# Substitutions in a minibinder directed at an archaeal dephospho-CoA kinase

The target is dephospho-CoA kinase from Thermoplasmata, an enzyme of coenzyme A synthesis; the sequence used may represent a single domain. Its site is a largely helical surface, with adjoining loops, where many charged side chains surround exposed hydrophobic ones.

Target sequence: MKIIAFTGMPASGKSEAVQLAKDKGIPVVRMGDLVWEETKRQGKTLDNKHVGFVANNMRKTHGMDVWAKRTVEKIHTLKNPSLVVIDGIRNKEEIEYFKKKLGLDFYVVAIEASDELRRKRAIDRGRTDDSRDLKDLEERDRRESSWGVQKVIAEADIRIPNNGSLDQFKTQVLSVFNKL

Starting binder, 73 residues: MTIEEQLAQADTDYRNYVRESPVAHKQFVAAPGEYGDGDNLAEFRRRAKEMLRESIELATRNHRARVAEIAAQ

This is the structural model for those sequences.
Amino acid sequence: MKIIAFTGMPASGKSEAVQLAKDKGIPVVRMGDLVWEETKRQGKTLDNKHVGFVANNMRKTHGMDVWAKRTVEKIHTLKNPSLVVIDGIRNKEEIEYFKKKLGLDFYVVAIEASDELRRKRAIDRGRTDDSRDLKDLEERDRRESSWGVQKVIAEADIRIPNNGSLDQFKTQVLSVFNKL
Amino acid sequence: MTIEEQLAQADTDYRNYVRESPVAHKQFVAAPGEYGDGDNLAEFRRRAKEMLRESIELATRNHRARVAEIAAQ
């Protein structure tokens, strides 16, 4: 079993790579879904305040790698897939846990796009005016930087640029799926 | 607490959760946060709606189990 973790800044194209995995029938484990499931298990309503509290409290109580541990548990419930995608890695402690548990079968794949293209994509996908969409992207960028996503990106095993066409990007992502 | 007081608290907790869950859901889908998916809003909204249904179903099952446990004292 090979395991790929996609990482990237907001609007880098990570969601397209994840969707391409889904379209190919590759199982995707979204780490954020595990936070939602725990929020539900604790009897809390599903909102940003409760989800944020549960995520952070579990990290404080059980370690910075708690969501990585639950991700591996979830992967073990799958029926022996040849490839699994992990979506939503936040920090280096999670990568360290995956490397320890999964060894040489685990790969971090960073998706990189210029700030200019990320801003353009945020506007094109936005439901408000351009200034609000850019402010939302800046807030998401600050939030993900505070989690250490840029350190995760810096230590990636494979890098896929997404500064050209969508078709060029998809071809590169498919090449990674086939090589692993 | 008496059995009657425990049952009343269980009912209050359940009614509050069921009342509050749709309100929380509306806010959650309006502004994807830390663990949403701002890059795929359609899928995020679809999954959040399903999770709302599952949350109410789980709360209902847990409430019934809690009431049965109190009544069996």

The binder presents two helices and a connecting loop. Phe28 in the first helix and Phe44 and Met51 in the second meet target Trp36, while the loop's Tyr35 lies against target Val35, Val51 and Ala55. All structures and outcomes here are model predictions, and experiments could show different effects on binding. Each mutant is compared with the reference, the best design up to that point, beginning with the starting binder.

## 1. Positions 30 and 45

The first mutant changes alanine 30 to glutamine and arginine 45 to tryptophan. Ala30 grazes target Arg127, and Arg45 holds a like charge near it.

The mutant is inferior by the score. Neither new residue makes steady contact, and binder Tyr35 loses a backbone hydrogen bond to target Trp36. Any relief of repulsion apparently fails to compensate.

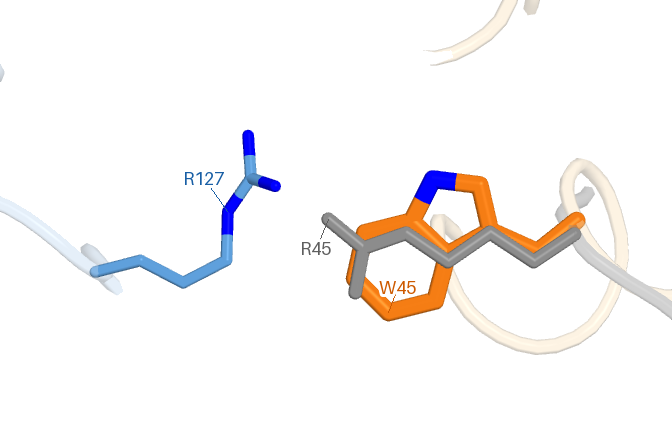
Arginine 45 to tryptophan near target Arg127, with the old side chain gray, the new one orange and target residues blue. Here and below, any dashes link polar atoms that lie close in one sampled model; the text goes by what most predictions agree on, which may be fewer bonds.

## 2. Positions 44 and 47

Here the substitutions are phenylalanine 44 to tyrosine and arginine 47 to isoleucine. Phe44 rests against target Trp36; Arg47 forms a salt bridge with target Asp33, although it also approaches target Arg30.

By the score this mutant is far inferior, and its placement on the target is uncertain. Losing the salt bridge or burying a hydroxyl could be responsible.

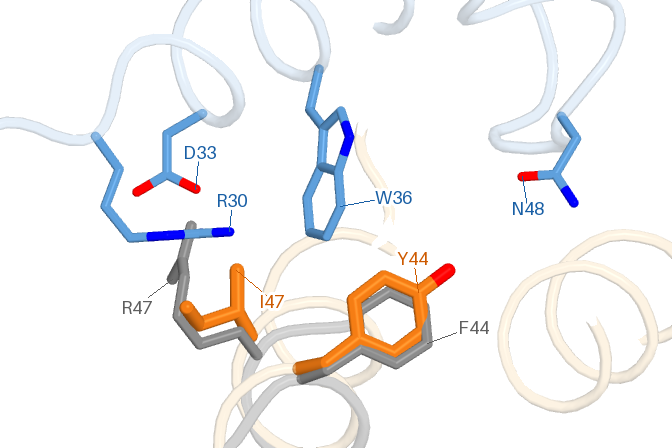
Arginine 47 to isoleucine and phenylalanine 44 to tyrosine, with target Arg30, Asp33, Trp36 and Asn48.

## 3. Positions 34 and 36

Two loop residues change: glutamate 34 to serine and glycine 36 to alanine. Glu34 lies against target Arg143 and Trp147 and makes a backbone hydrogen bond to target Arg90. Gly36 brushes target Arg30 and Trp36.

The result is inferior by the score. Ser34 retains only Arg143, Ala36 has no steady partner, and neighbouring Tyr35 loses hydrogen bonds to target Trp36 and Arg59. The loop may need the longer side chain, glycine's flexibility, or both.

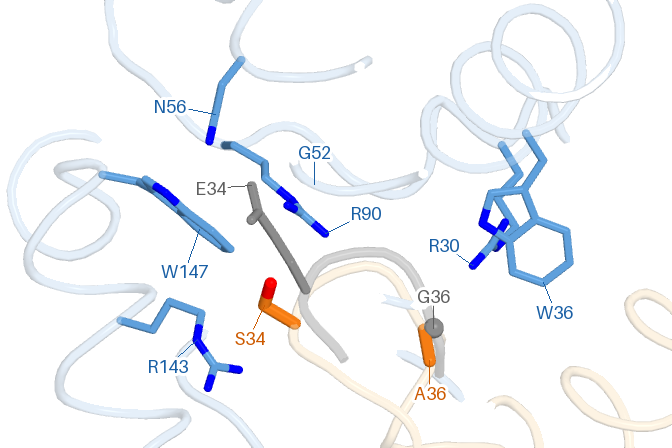
Glutamate 34 to serine and glycine 36 to alanine, with target residues including Trp36, Arg90, Arg143 and Trp147.

## 4. Positions 17, 21 and 38

This mutant combines tyrosine 17 to phenylalanine, serine 21 to alanine and glycine 38 to proline. Tyr17 covers the target loop from Gly43 to Thr45. Ser21 only skims target Thr45, as Gly38 does target Arg140.

Superior by the score, it becomes the reference. Phe17 keeps Thr45, Ala21 remains marginal, and Pro38 now presses against Arg140. Proline may stiffen the loop and alanine favor the helix, but their contributions are not separated.

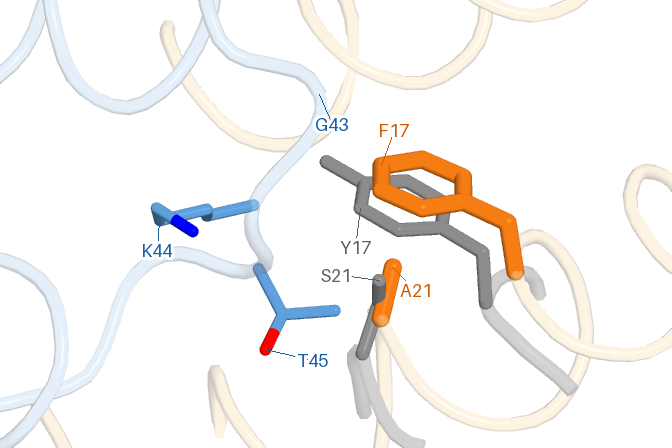
Tyrosine 17 to phenylalanine and serine 21 to alanine beside target Gly43, Lys44 and Thr45.

## 5. Positions 17, 25 and 55

The next substitutions are phenylalanine 17 to leucine, histidine 25 to tyrosine and serine 55 to leucine. Phe17 contacts target Thr45, His25 grazes target Leu46, and Ser55 meets target Lys40.

The score rates the combination inferior. Leu55 reaches both Lys40 and Thr45, but Tyr25 adds little and Leu17 scarcely meets the target loop. Loss of the aromatic ring at 17 may outweigh the added contact.

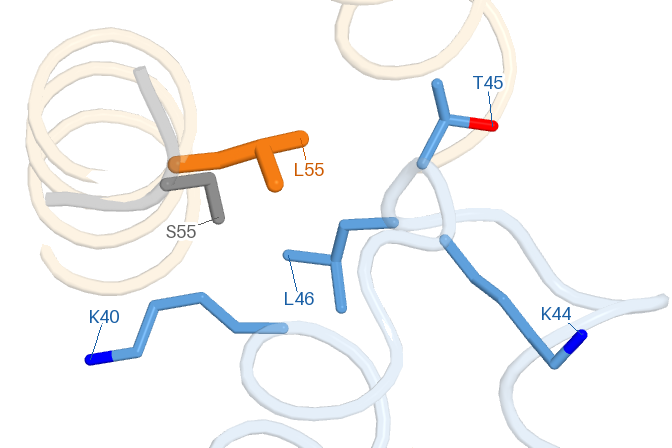
Serine 55 to leucine, with target Lys40, Lys44, Thr45 and Leu46.

## 6. Positions 39, 54 and 58

Three substitutions are made: aspartate 39 to serine, glutamate 54 to proline and leucine 58 to isoleucine. Asp39 pairs with target Arg140 and hydrogen-bonds to the backbone of target Ala11. Glu54 forms a salt bridge with target Lys40, which Leu58 also touches.

This mutant proves inferior by the score. The binder shifts, bringing Ser39 to target Ser15 and Lys22, while Ile58 adds target Gly43. Both salt bridges disappear, and proline probably strains the second helix.

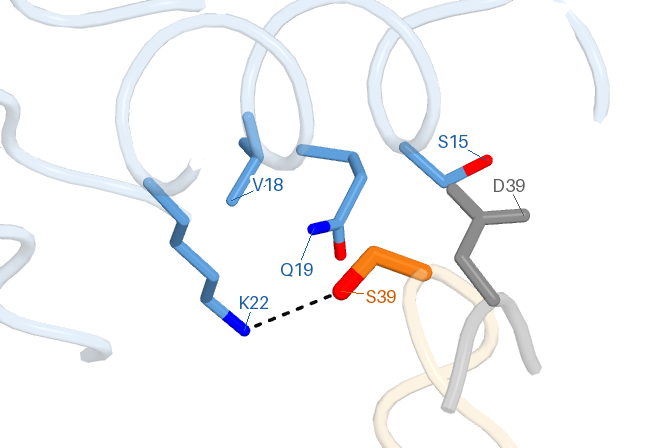
Aspartate 39 to serine, with the old binder overlaid on the new pose, near target Ser15, Val18, Gln19 and Lys22.

## 7. Positions 43 and 50

The second helix receives glutamate 43 to aspartate and glutamate 50 to lysine. Glu43 forms a salt bridge with target Lys22, whereas Glu50 has no steady partner.

The pair is superior by the score and is carried forward. Asp43 preserves the bridge and Lys50 stays uninvolved. Elsewhere, binder Asn40 gains a hydrogen bond to target Gln19, and Met51 reaches target Glu37. The shorter acid may seat the helix better, or the charge reversal may act indirectly.

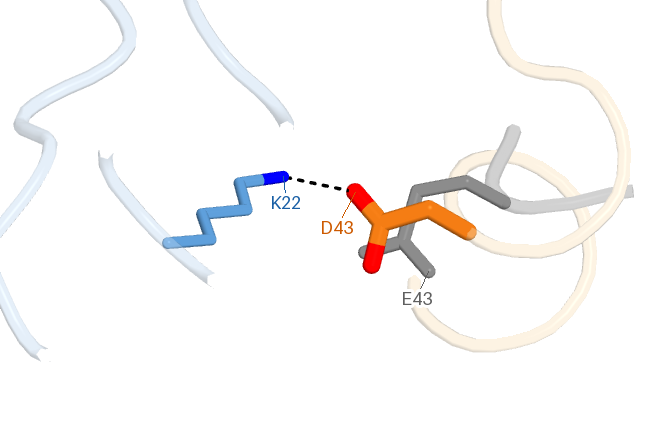
Glutamate 43 to aspartate beside target Lys22.

## 8. Position 55

The only substitution is serine 55 to isoleucine. In the current reference, Ser55 makes just glancing contact with target Lys40.

By the score the mutant is superior, and it replaces the reference. Ile55 nestles against target Lys40 and Leu46, while binder Phe17 and Phe28 recover contact with target Gly43 and Val51, respectively. Isoleucine probably fills a gap beside leucine and the hydrocarbon portion of lysine. This gain belongs to one substitution, whereas the earlier Leu55 was never tested alone.

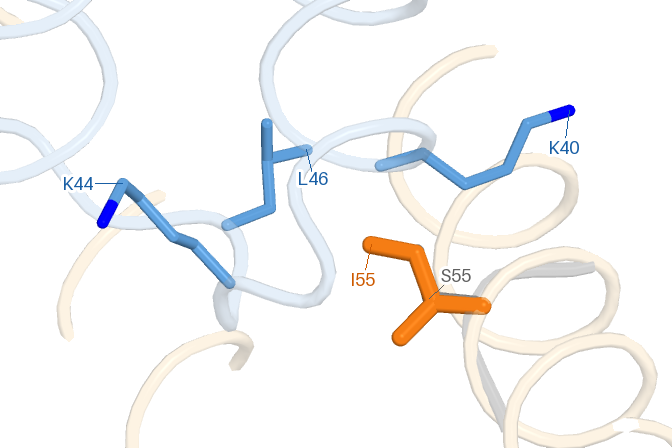
Serine 55 to isoleucine, with target Lys40, Lys44 and Leu46.

## 9. Positions 30, 36 and 51

This mutant carries alanine 30 to glutamate, glycine 36 to valine and methionine 51 to glutamate. Ala30 has no steady contact, Gly36 brushes target Arg30, and Met51 sits among target Trp36, Glu37, Lys40 and Leu46.

It is far inferior by the score, with no reliable placement. A carboxylate at 51 would enter largely hydrophobic surroundings beside another acid, and valine could distort the loop.

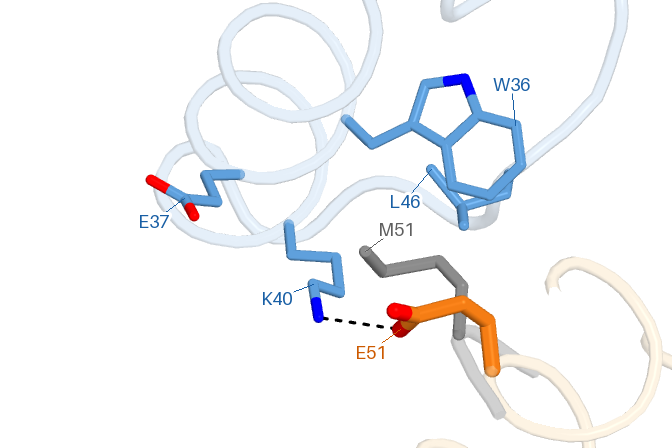
Methionine 51 to glutamate, with target Trp36, Glu37, Lys40 and Leu46.

## 10. Positions 34 and 51

The substitutions are glutamate 34 to aspartate and methionine 51 to phenylalanine. Glu34 engages target Arg90, Arg143 and Trp147, and Met51 occupies the patch between target Trp36 and Leu46.

The outcome is inferior by the score. Asp34 keeps its partners and adds a salt bridge to Arg143; Phe51 trades target Glu37 for Thr39 and Thr45. However, binder Phe28 loses target Val51, and Gly33 its hydrogen bond to target Asn48. The rigid ring may displace neighbouring contacts, although the shorter acid could also contribute.

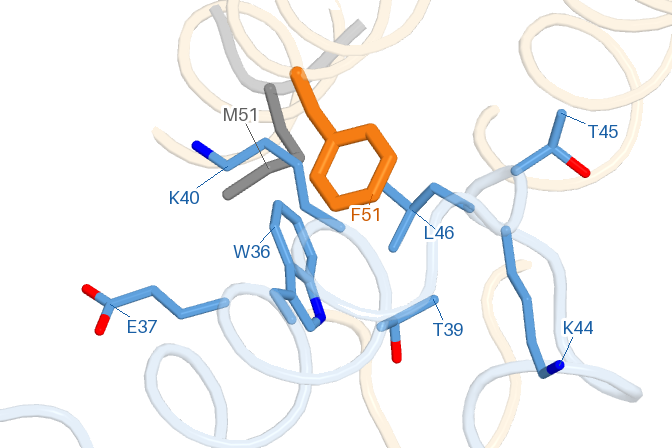
Methionine 51 to phenylalanine among target residues including Trp36, Thr39, Lys40, Thr45 and Leu46.

## 11. Positions 48, 54 and 55

Alanine 48 to tyrosine is combined with glutamate 54 to aspartate and isoleucine 55 to tyrosine. Ala48 abuts target Trp36, Glu54 pairs with target Lys40, and Ile55 contacts target Lys40 and Leu46.

The score places this mutant as far inferior, and no dependable complex emerges. Two large rings plausibly overcrowd a closely fitted helix face.

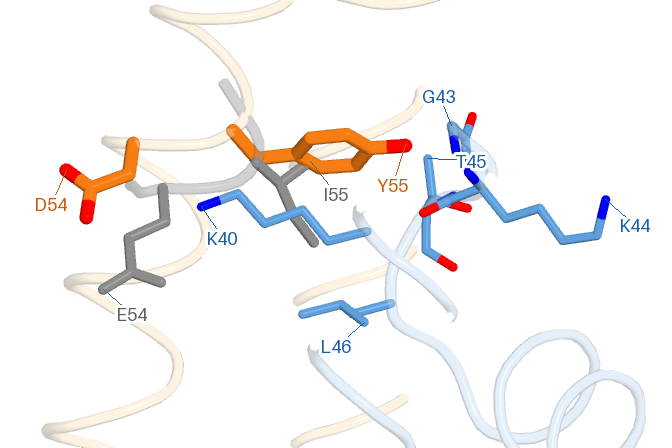
Isoleucine 55 to tyrosine and glutamate 54 to aspartate, with target Lys40 and Gly43 through Leu46.

## 12. Positions 17 and 21

The first helix receives phenylalanine 17 to tyrosine and alanine 21 to leucine. Phe17 now spans target Gly43 to Thr45, and Ala21 skims Thr45.

By the score, the mutant is inferior. Tyr17 hydrogen-bonds to the Gly43 backbone and Leu21 leans on Thr45, but Tyr17 lacks the Lys44 contact and binder Ile55 loses target Leu46. Added bulk here may compromise the second helix's fit.

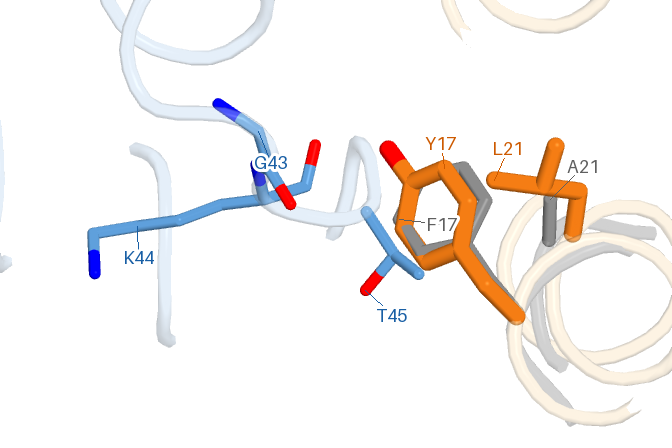
Phenylalanine 17 to tyrosine and alanine 21 to leucine beside target Gly43, Lys44 and Thr45.

## 13. Positions 21, 30 and 37

This mutant introduces alanine 21 to phenylalanine, alanine 30 to lysine and aspartate 37 to arginine. Ala21 and Asp37 lightly touch target Thr45 and Arg30, respectively; Ala30 has no steady partner.

It is far inferior by the score, and its position is poorly defined. Positive charge may be repelled by the target's arginines, and Phe21 may be too large.

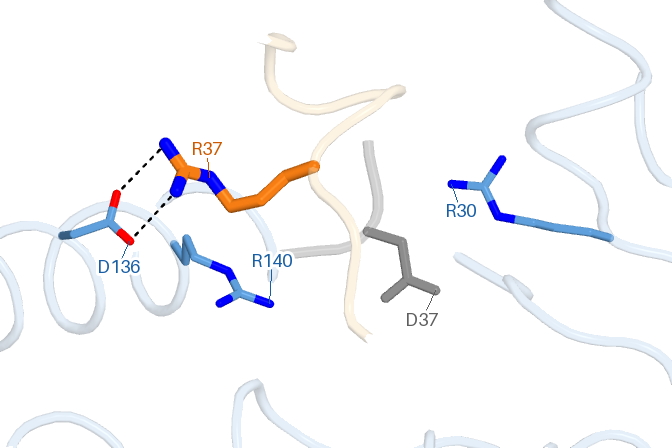
Aspartate 37 to arginine, with target Arg30, Asp136 and Arg140.

## 14. Positions 24, 30 and 54

The substitutions are alanine 24 to glycine, alanine 30 to arginine and glutamate 54 to aspartate. Ala24 rests against target Asp47, Ala30 makes no lasting contact, and Glu54 pairs with target Lys40.

The combination is inferior by the score. Gly24 only grazes target Leu46 and Asp47, Arg30 of the binder finds no partner, and Asp54 appears too short to maintain the salt bridge.

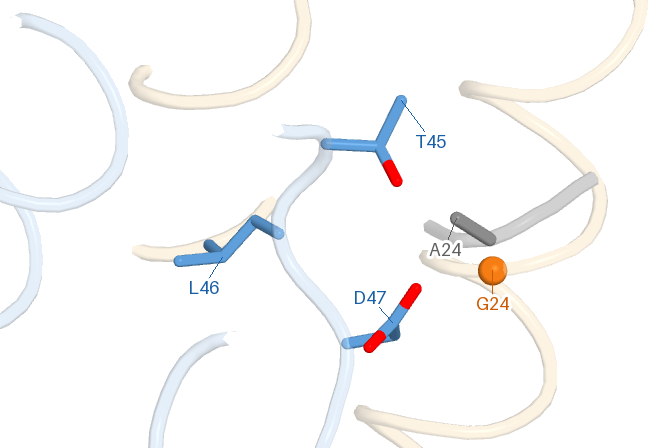
Alanine 24 to glycine, with target Thr45, Leu46 and Asp47.

## 15. Position 24

Alanine 24 to glycine is now made alone, removing the methyl group that meets target Asp47.

This mutant is inferior by the score. Gly24 again hardly reaches target Leu46 and Asp47, although binder Ala21 gains firmer contact with target Thr45. Alanine probably supplies both useful packing and helix stability.

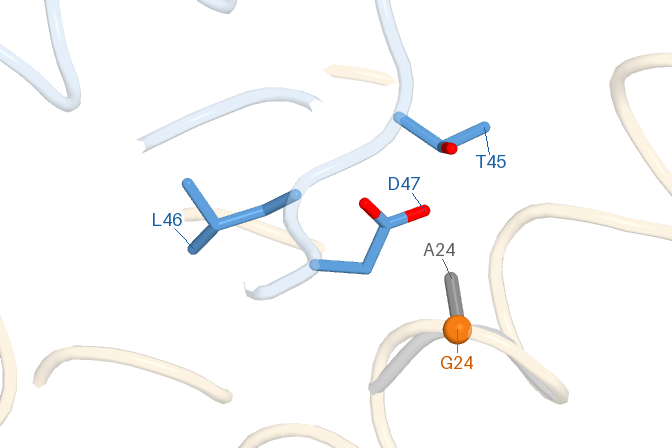
Alanine 24 to glycine as a single substitution, near target Thr45, Leu46 and Asp47.

## The best design and the requirements of the site

Mutant 8 is the best design, far superior to the start by the score and with a confidently predicted interface. It carries Phe17, Ala21, Pro38, Asp43, Lys50 and Ile55.

Final sequence: MTIEEQLAQADTDYRNFVREAPVAHKQFVAAPGEYGDPDNLADFRRRAKKMLREIIELATRNHRARVAEIAAQ

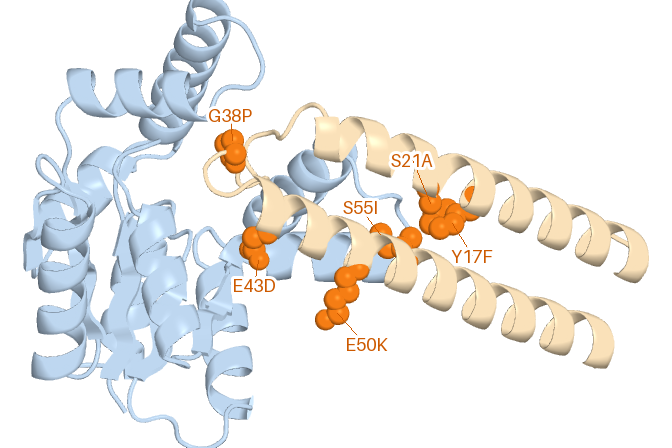
The final complex, with the target pale blue, the binder pale orange and side chains differing from the start as orange spheres.

The predictions favor a closely fitted hydrophobic face: binder Phe28, Phe44, Ala48 and Met51 around target Trp36, Ile55 against target Lys40 and Leu46, and Phe17 and Ala24 along the adjacent target loop. In the binder's loop, they favor retaining Tyr35, flexible Gly36, and Pro38 against target Arg140.

Acids should face the target's basic residues: Glu34 near Arg143, Asp39 at Arg125 and Arg140, Asp43 at Lys22 and Glu54 at Lys40. Binder Arg47 supplies the opposite pairing with target Asp33.

The predictions disfavor glycine at binder position 24. Less certainly, because these substitutions come in combinations, they disfavor bulk at 21, 36 and 48, aromatic rings at 51 and 55, an acid at 51, positive charge at 37, and shortening or proline at 54.